User: An arginine in the active-site pocket marks this site on alpha-ribazole phosphatase from Clostridiaceae.

The target is: MELILVRHGETQLNYEKKFCGWSNPDLTAEGLLQAKAAGDKLKHQPIHQIFCSDLSRTMQTAEQINRHHQLEIKPSKNLREMNFGLWEGLTYTEIQKQYPAEAATWGKDWLEYPVPEGESLQFMYERIIQYIEEIVNCNTGKRILIVSHAGCIRAILAHYIGRGIQDYWRYKIEHCGIAKIEILDNYTVLSALNQ

The starting nanobody is: EVQLVESGGGVVQPGGSLRLSCAASGFDIGKYDMSWVRQAPGKGPEWVSAIDAKDGSTYYADSVKGRFTISRDNSKNTLYLQMNSLRPEDTALYYCAKDDDGEGIFRFFISSQGTLVTVSS

Co-folded model of the target and the binder:
Amino acid sequence: MELILVRHGETQLNYEKKFCGWSNPDLTAEGLLQAKAAGDKLKHQPIHQIFCSDLSRTMQTAEQINRHHQLEIKPSKNLREMNFGLWEGLTYTEIQKQYPAEAATWGKDWLEYPVPEGESLQFMYERIIQYIEEIVNCNTGKRILIVSHAGCIRAILAHYIGRGIQDYWRYKIEHCGIAKIEILDNYTVLSALNQ
Amino acid sequence: EVQLVESGGGVVQPGGSLRLSCAASGFDIGKYDMSWVRQAPGKGPEWVSAIDAKDGSTYYADSVKGRFTISRDNSKNTLYLQMNSLRPEDTALYYCAKDDDGEGIFRFFISSQGTLVTVSS
């Protein structure tokens, strides 16, 4: 079976380098152009099902791709980015100024420490991997499009191609970048990254 | 192409000092928040220090405050980390990182091999 992974297009929070997890901005004009271009690249790609995060930016991106496929888009909150809680809408340096103790704790224990009113990386990883494994197991021999977020796609790549969560930061996925994973009985192949 | 190249690591005794450098190419270092990150053997990355692009404010993990100083030289496109009063627990690979966007935890990427600092008696 094959997973095709697409990161949503640019939003204003991305442009401003602000933390954007469960905040729900729409795509910028540039983000819409990125989504349309990704749709053009996938126009002739056979796709059996489309899943996405239930957030606007991923829905809008999936809709642009789906213009060439006319499939049902299946949204799920399990494909959301990490919930950044009180850090939503802040830059990294604003977090250091406003939440210095919490940022220090997070810097020592980024894996298990939940950001204030948000998620830990470990919790996000587990919910994403549990859900993606269900999709994979129910769709043997199919080609599945997943439209999601940087953190989600990095988790999926770390799980199938890397050594698990310890390799989370080894993968870069650009806005509307396309990654492809082939899943076989006993091994996986990364066949594309940032197409 | 964005590239970051770290240097200045080595073996030093406890209480010693080292100065790390990070030469950047493919972007202007002064336009982005920059960080130092370290990874001890068998552990995940730990954020160490950051410098704000807008006002040059500096930030430090509690474990290094008062001992480490981050700085940059925009004319040389280079980030620095002055490390004083080094301790065995500072032993790690040290990387510099550029802050690219607002999604994903640790929005920086380890795109280089880093520079090894070993503090041992």

How do they meet?

Advisor: The binder's long loop enters that pocket, pairing its Asp101 and Glu103 with target Arg7. Numbering is sequential along each chain. All structures and outcomes here are computed, not measured.

User: True or false: p.Asp101Phe, p.Gly102Ser and p.Phe109Val together weaken the nanobody's predicted binding.

Advisor: True, predicted binding weakens. The original residues provide a salt bridge to target Arg7, a backbone hydrogen bond with Cys20 and packing against Lys172. The variant cannot be placed reliably, but phenylalanine cannot form that bridge. The start remains the incumbent.

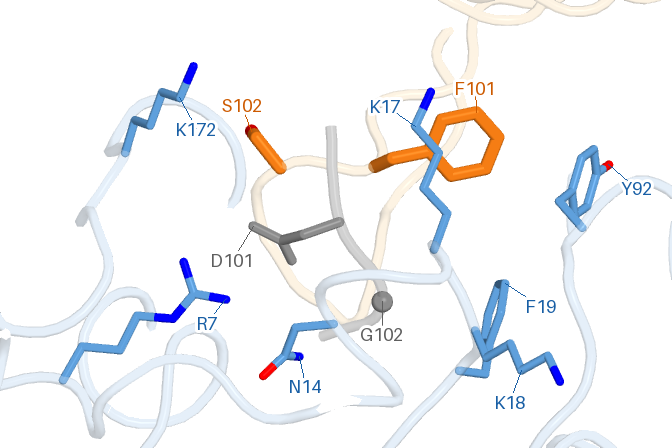
Swaps p.Asp101Phe and p.Gly102Ser, old side chains gray and new orange, with target Arg7 and Asn14 in blue. These views use one predicted model apiece and draw its polar contacts as dashes; the text counts only contacts that most of the models share.

User: If p.Asp33Ser, p.Arg107Trp and p.Phe108Gln were the only differences, would predicted binding stay the same?

Advisor: No, it is predicted to decrease. Binder Asp33 hydrogen-bonds to target Thr93, and binder Arg107 to target Lys17's backbone, while binder Phe108 makes little contact. No dependable arrangement shows what replaces these interactions.

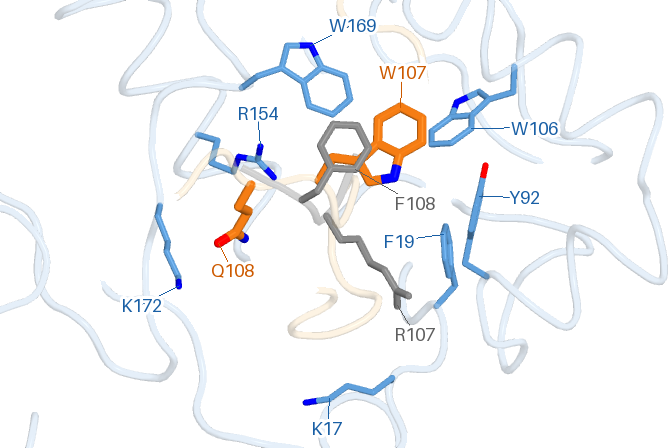
Swaps p.Arg107Trp and p.Phe108Gln with target Lys17, Phe19 and Trp169.

User: Is the p.Tyr59Ser, p.Gly104Leu, p.Phe106Tyr variant predicted to bind better?

Advisor: No, predicted worse, with its placement uncertain. Binder Tyr59 lies against target Thr93, Gln96 and Lys97, which serine probably cannot span. Binder Gly104's backbone bonds to target Glu81, and binder Phe106 rests on target Trp110.

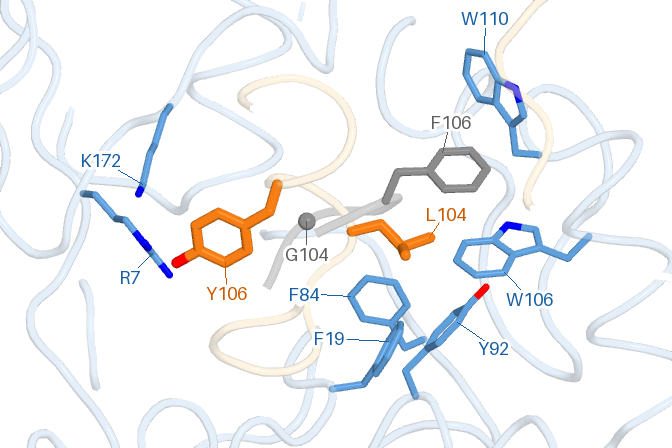
Swaps p.Phe106Tyr and p.Gly104Leu overlaid on the earlier pose, with target Trp106 and Trp110.

User: Assuming the p.Asp101Phe, p.Ile105Leu, p.Ile110Phe variant were built, would it beat the incumbent?

Advisor: Probably not; it is predicted to fall short. Binder Ile105 nestles among target Met82, Trp106, Trp110, Leu121 and Tyr168, and binder Ile110 meets target Trp169. The new contacts are unresolved, although an acid facing target Arg7 is again removed.

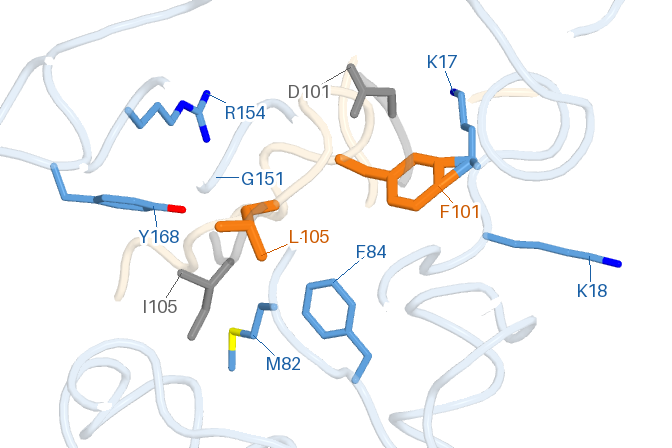
Swaps p.Ile105Leu and p.Asp101Phe with target Met82 and Tyr168.

User: True or false: p.Ser35Gly, p.Gly102Ile and p.Glu103Asp weaken predicted binding.

Advisor: True, it is modelled as weaker, without a clear docking position. Binder Ser35 has no stable contact, but binder Glu103 forms salt bridges with target Arg7 and Arg57. Aspartate may reach them poorly, or isoleucine may crowd the loop.

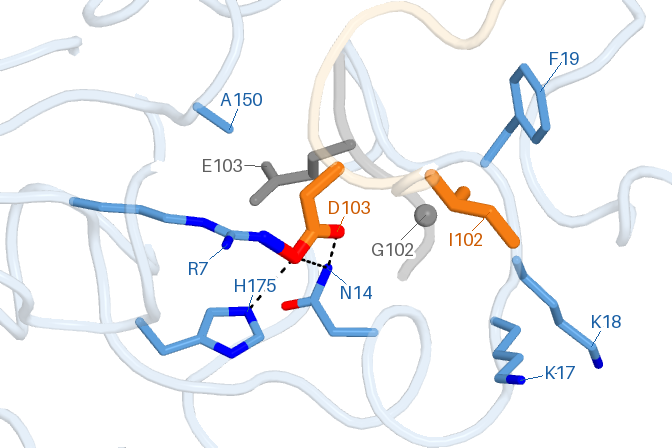
Swaps p.Glu103Asp and p.Gly102Ile with target Arg7 and Phe19.

User: With only p.Asp33Thr, p.Glu103Arg and p.Gly104Leu, would predicted binding hold level?

Advisor: No, it is expected to drop. Arginine replaces an acid paired with target arginines, so repulsion is plausible, though no trustworthy structure confirms it.

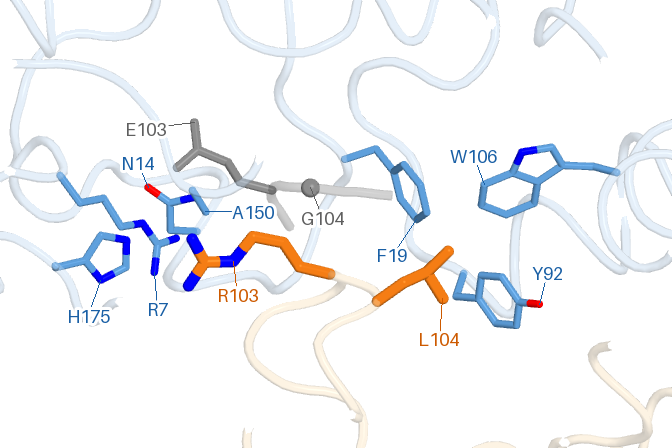
Swaps p.Glu103Arg and p.Gly104Leu overlaid on the earlier pose, with target Arg7 and Tyr92.

User: Is the p.Gly102Glu, p.Arg107Gly, p.Phe109Gln variant predicted to be the better binder?

Advisor: No, predicted worse, with no settled fit. The swaps remove side chains lying against target Lys17, Phe19 and Lys172, and add bulk where the binder's backbone meets target Cys20.

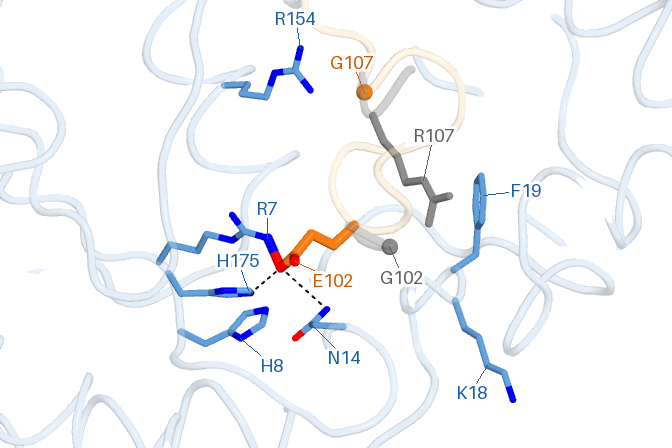
Swaps p.Gly102Glu and p.Arg107Gly with target Arg7 and Phe19.

User: Would a variant built with p.Asp33Lys, p.Asp52Tyr and p.Gly102Leu beat the incumbent?

Advisor: Probably not; predicted binding falls. Both binder aspartates hydrogen-bond to target Thr93, and their replacements cannot be located reliably. Every variant replacing binder Gly102 so far loses, suggesting a need for smallness or flexibility.

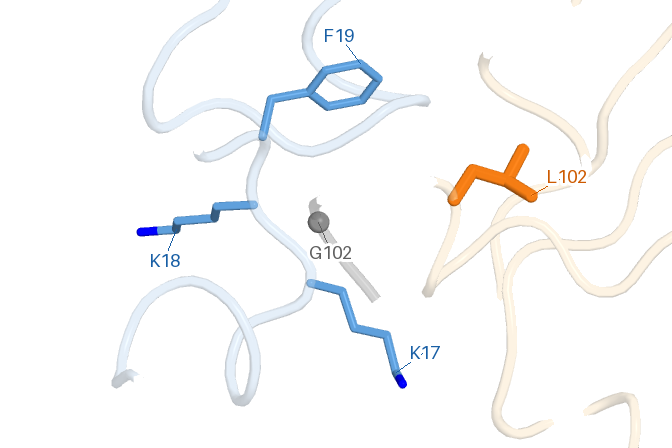
Swap p.Gly102Leu overlaid on the earlier pose, with target Lys17, Lys18 and Phe19.

User: True or false: p.Glu103Gln, p.Ile105Pro and p.Arg107Gly weaken predicted binding.

Advisor: False, predicted binding strengthens, and this becomes the incumbent. The binder shifts. Its Gln103 trades the glutamate's salt bridges for packing against target Phe19 and Phe84, and removes a like charge near target Glu81. Binder Pro105 meets target Tyr92, Trp106 and Trp110, its backbone bonding to Trp169, while binder Gly107 only grazes target Arg154.

Binder Phe106 leaves target Trp110 for Met82 and Phe84, and binder Trp47 gains a backbone hydrogen bond with target Gly107. Charge relief and loop reshaping may both help, but no swap is isolated.

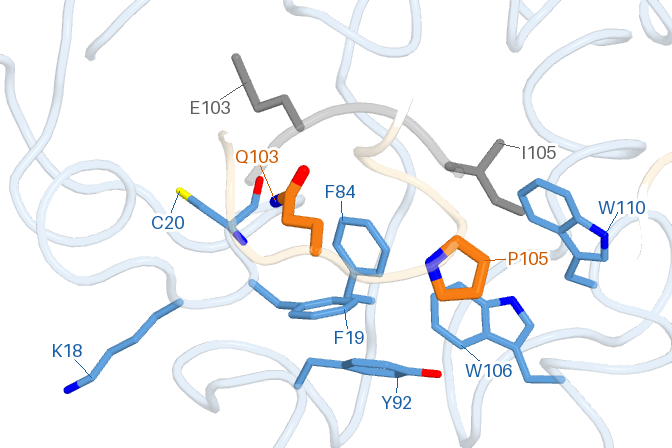
Swaps p.Glu103Gln and p.Ile105Pro, the old binder overlaid on the new pose, with target Phe19, Phe84 and Tyr92.

User: If only p.Asp99Gln, p.Asp101Trp and p.Gly104Ile were added to this incumbent, would predicted binding stay the same?

Advisor: No, it is predicted to decrease. Binder Gln99 makes no lasting contact. Binder Trp101 exchanges the bridge to target Arg7 for contact with Lys17 and Tyr92, and binder Ile104 reaches target Met82, Phe84 and Trp106. The shifted binder gains a salt bridge to target Lys17 but loses polar links to Gly107, Thr93 and Lys172, losses that apparently outweigh the gains.

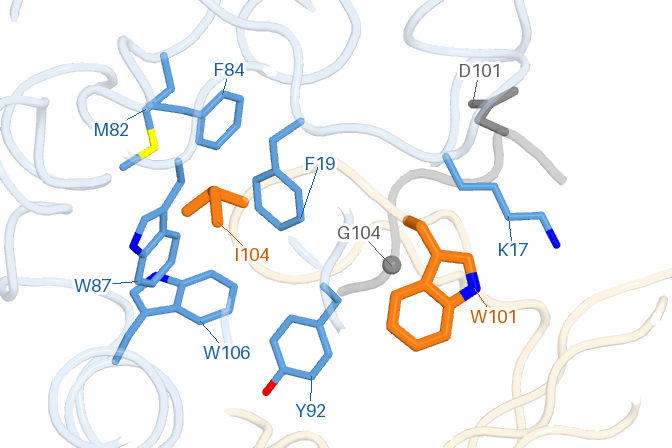
Swaps p.Gly104Ile and p.Asp101Trp, the old binder overlaid on the new pose, with target Lys17, Met82 and Tyr92.

User: Is the p.Tyr59Ser, p.Pro105Val, p.Ile110Tyr variant predicted to bind better?

Advisor: No, predicted far worse, with no credible placement. Incumbent Ile110 lies against target Trp169 and shares a backbone hydrogen bond with it. Disturbing that, or losing proline's rigidity or binder Tyr59's ring, could contribute.

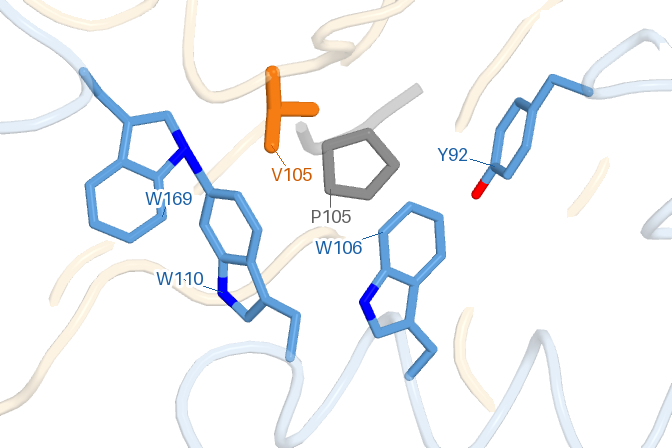
Swap p.Pro105Val overlaid on the earlier pose, with target Tyr92, Trp106 and Trp110.

User: Assuming the p.Asp52Lys, p.Tyr59Arg, p.Ile110Val variant were built, would it beat the incumbent?

Advisor: Probably not; it is predicted to fall far short. The replaced residues touch target Thr93, Gln96 and Trp169. The new geometry is uncertain, but added positive charges may suit the helix carrying target Lys97 poorly.

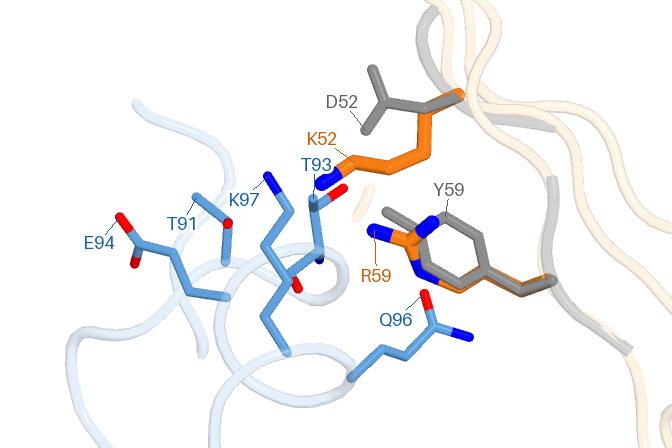
Swaps p.Tyr59Arg and p.Asp52Lys overlaid on the earlier pose, with target Thr93, Gln96 and Lys97.

User: True or false: p.Tyr59Asp, p.Gly104Val and p.Ile110Met weaken predicted binding.

Advisor: True, predicted binding is much weaker, and no reliable complex emerges. Side chains facing target Gln96 and Trp169 change again. Binder Gly104 only brushes target Phe19 and Tyr92, so any value it has may lie in loop shape.

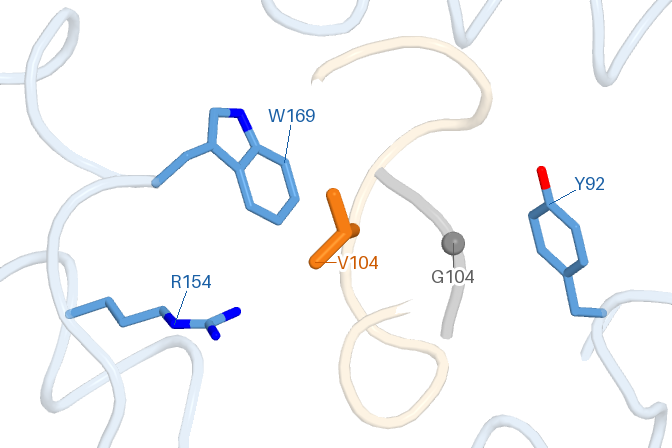
Swap p.Gly104Val with target Tyr92, Arg154 and Trp169.

User: With only p.Tyr59Thr, p.Asp101Tyr and p.Phe106Lys, would predicted binding be unchanged?

Advisor: No, it is expected to decline. The binder moves, and its Thr59 hydrogen-bonds to target Gln96, but its Tyr101 forfeits the bridge to target Arg7. Incumbent Phe106 fills a largely hydrophobic target pocket including Met82, Phe84, Leu121 and Tyr168. Lysine lies along target Trp106 and Trp110 instead, perhaps because burying charge is costly.

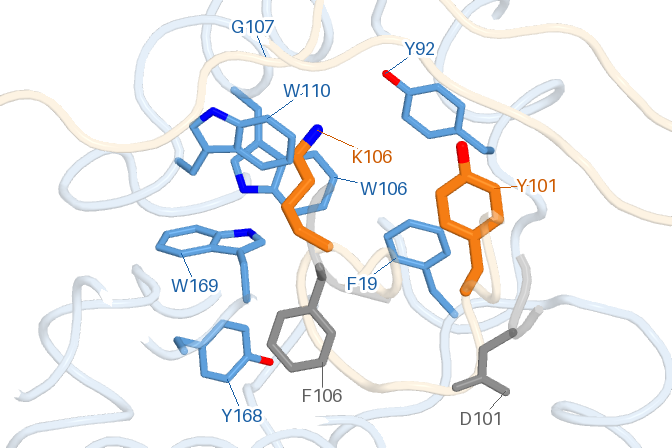
Swaps p.Phe106Lys and p.Asp101Tyr with target Trp106, Trp110 and Tyr168.

User: Is the p.Tyr32Leu, p.Gly104Ala, p.Phe106Tyr variant predicted to be the better binder?

Advisor: No, predicted much worse, with its position unresolved. Binder Tyr32 and Gly104 hardly touch the target, whereas binder Phe106 is well surrounded. An added hydroxyl may fit poorly there, but the contacts cannot settle the cause.

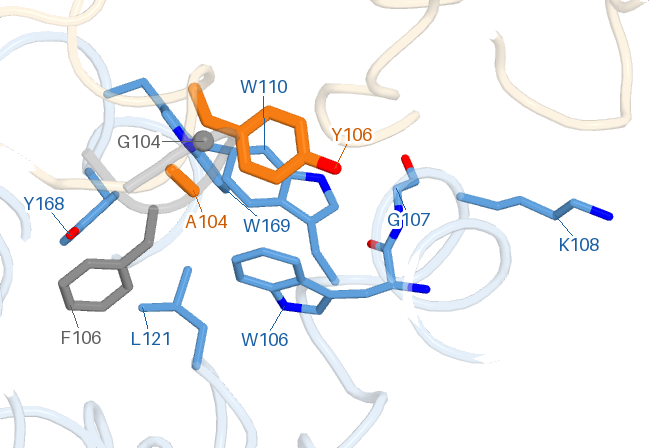
Swaps p.Phe106Tyr and p.Gly104Ala overlaid on the earlier pose, with target Trp106, Leu121 and Tyr168.

User: Would a variant built with p.Lys31Asp, p.Asp100Glu and p.Phe108Ser beat the incumbent?

Advisor: Most likely, yes; it is predicted far better and takes over. Binder position 31 still skims target Lys17, and binder Glu100 keeps the salt bridge to target Lys172. Binder Ser108 gives up the ring's packing against target Trp110 and Trp169.

The binder resettles, its Tyr32 and Asp33 regaining target Lys17 and Thr93, while its Gln103 leaves target Phe19 and its Phe106 leaves target Met82 and Phe84. The longer acid or smaller serine may permit better seating, though contacts alone do not explain so large a gain.

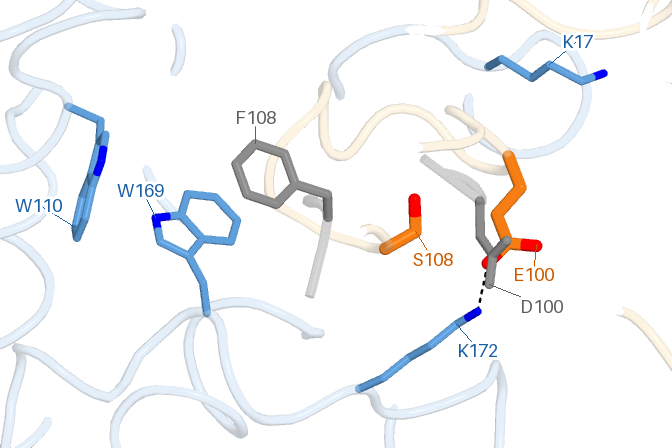
Swaps p.Asp100Glu and p.Phe108Ser with target Trp110, Trp169 and Lys172.

User: Which design is best overall?

Advisor: The one carrying p.Lys31Asp, p.Asp100Glu, p.Glu103Gln, p.Ile105Pro, p.Arg107Gly and p.Phe108Ser. It is predicted to bind far better than the start, with a confidently modelled interface.

Its sequence is: EVQLVESGGGVVQPGGSLRLSCAASGFDIGDYDMSWVRQAPGKGPEWVSAIDAKDGSTYYADSVKGRFTISRDNSKNTLYLQMNSLRPEDTALYYCAKDEDGQGPFGSFISSQGTLVTVSS

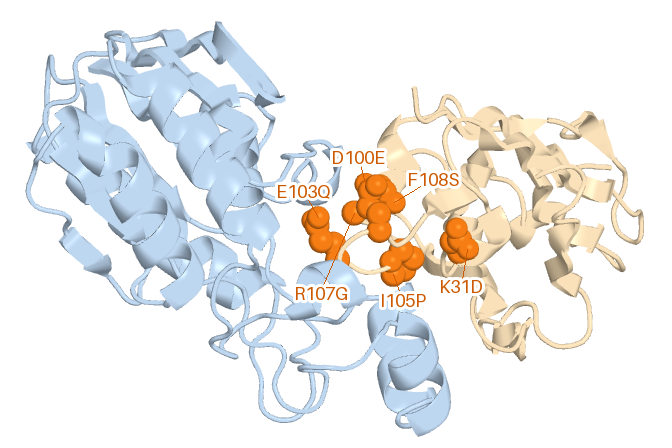
The final complex, target pale blue and binder pale orange, with side chains that differ from the start as orange spheres.

User: What does this target want from a binder?

Advisor: The predictions favor acids at binder positions 100 and 101, facing target Lys172 and Arg7. They favor binder Asp33 and Asp52 hydrogen-bonding to target Thr93, with the binder's aromatic Trp47 and Tyr59 along that helix.

In the loop, they favor neutral binder Gln103 and the backbone of binder Gly107 bonding to target Arg154, binder Pro105 against target Tyr92, and a small residue at binder position 108. The binder's hydrophobic Phe106 sits among target Trp106, Trp110 and Trp169.

They disfavor enlarging binder Gly102 or Gly104, making Asp101 aromatic, making Phe106 more polar, or replacing Tyr59 or Ile110. Because the swaps always come in groups, each single-position preference remains an inference.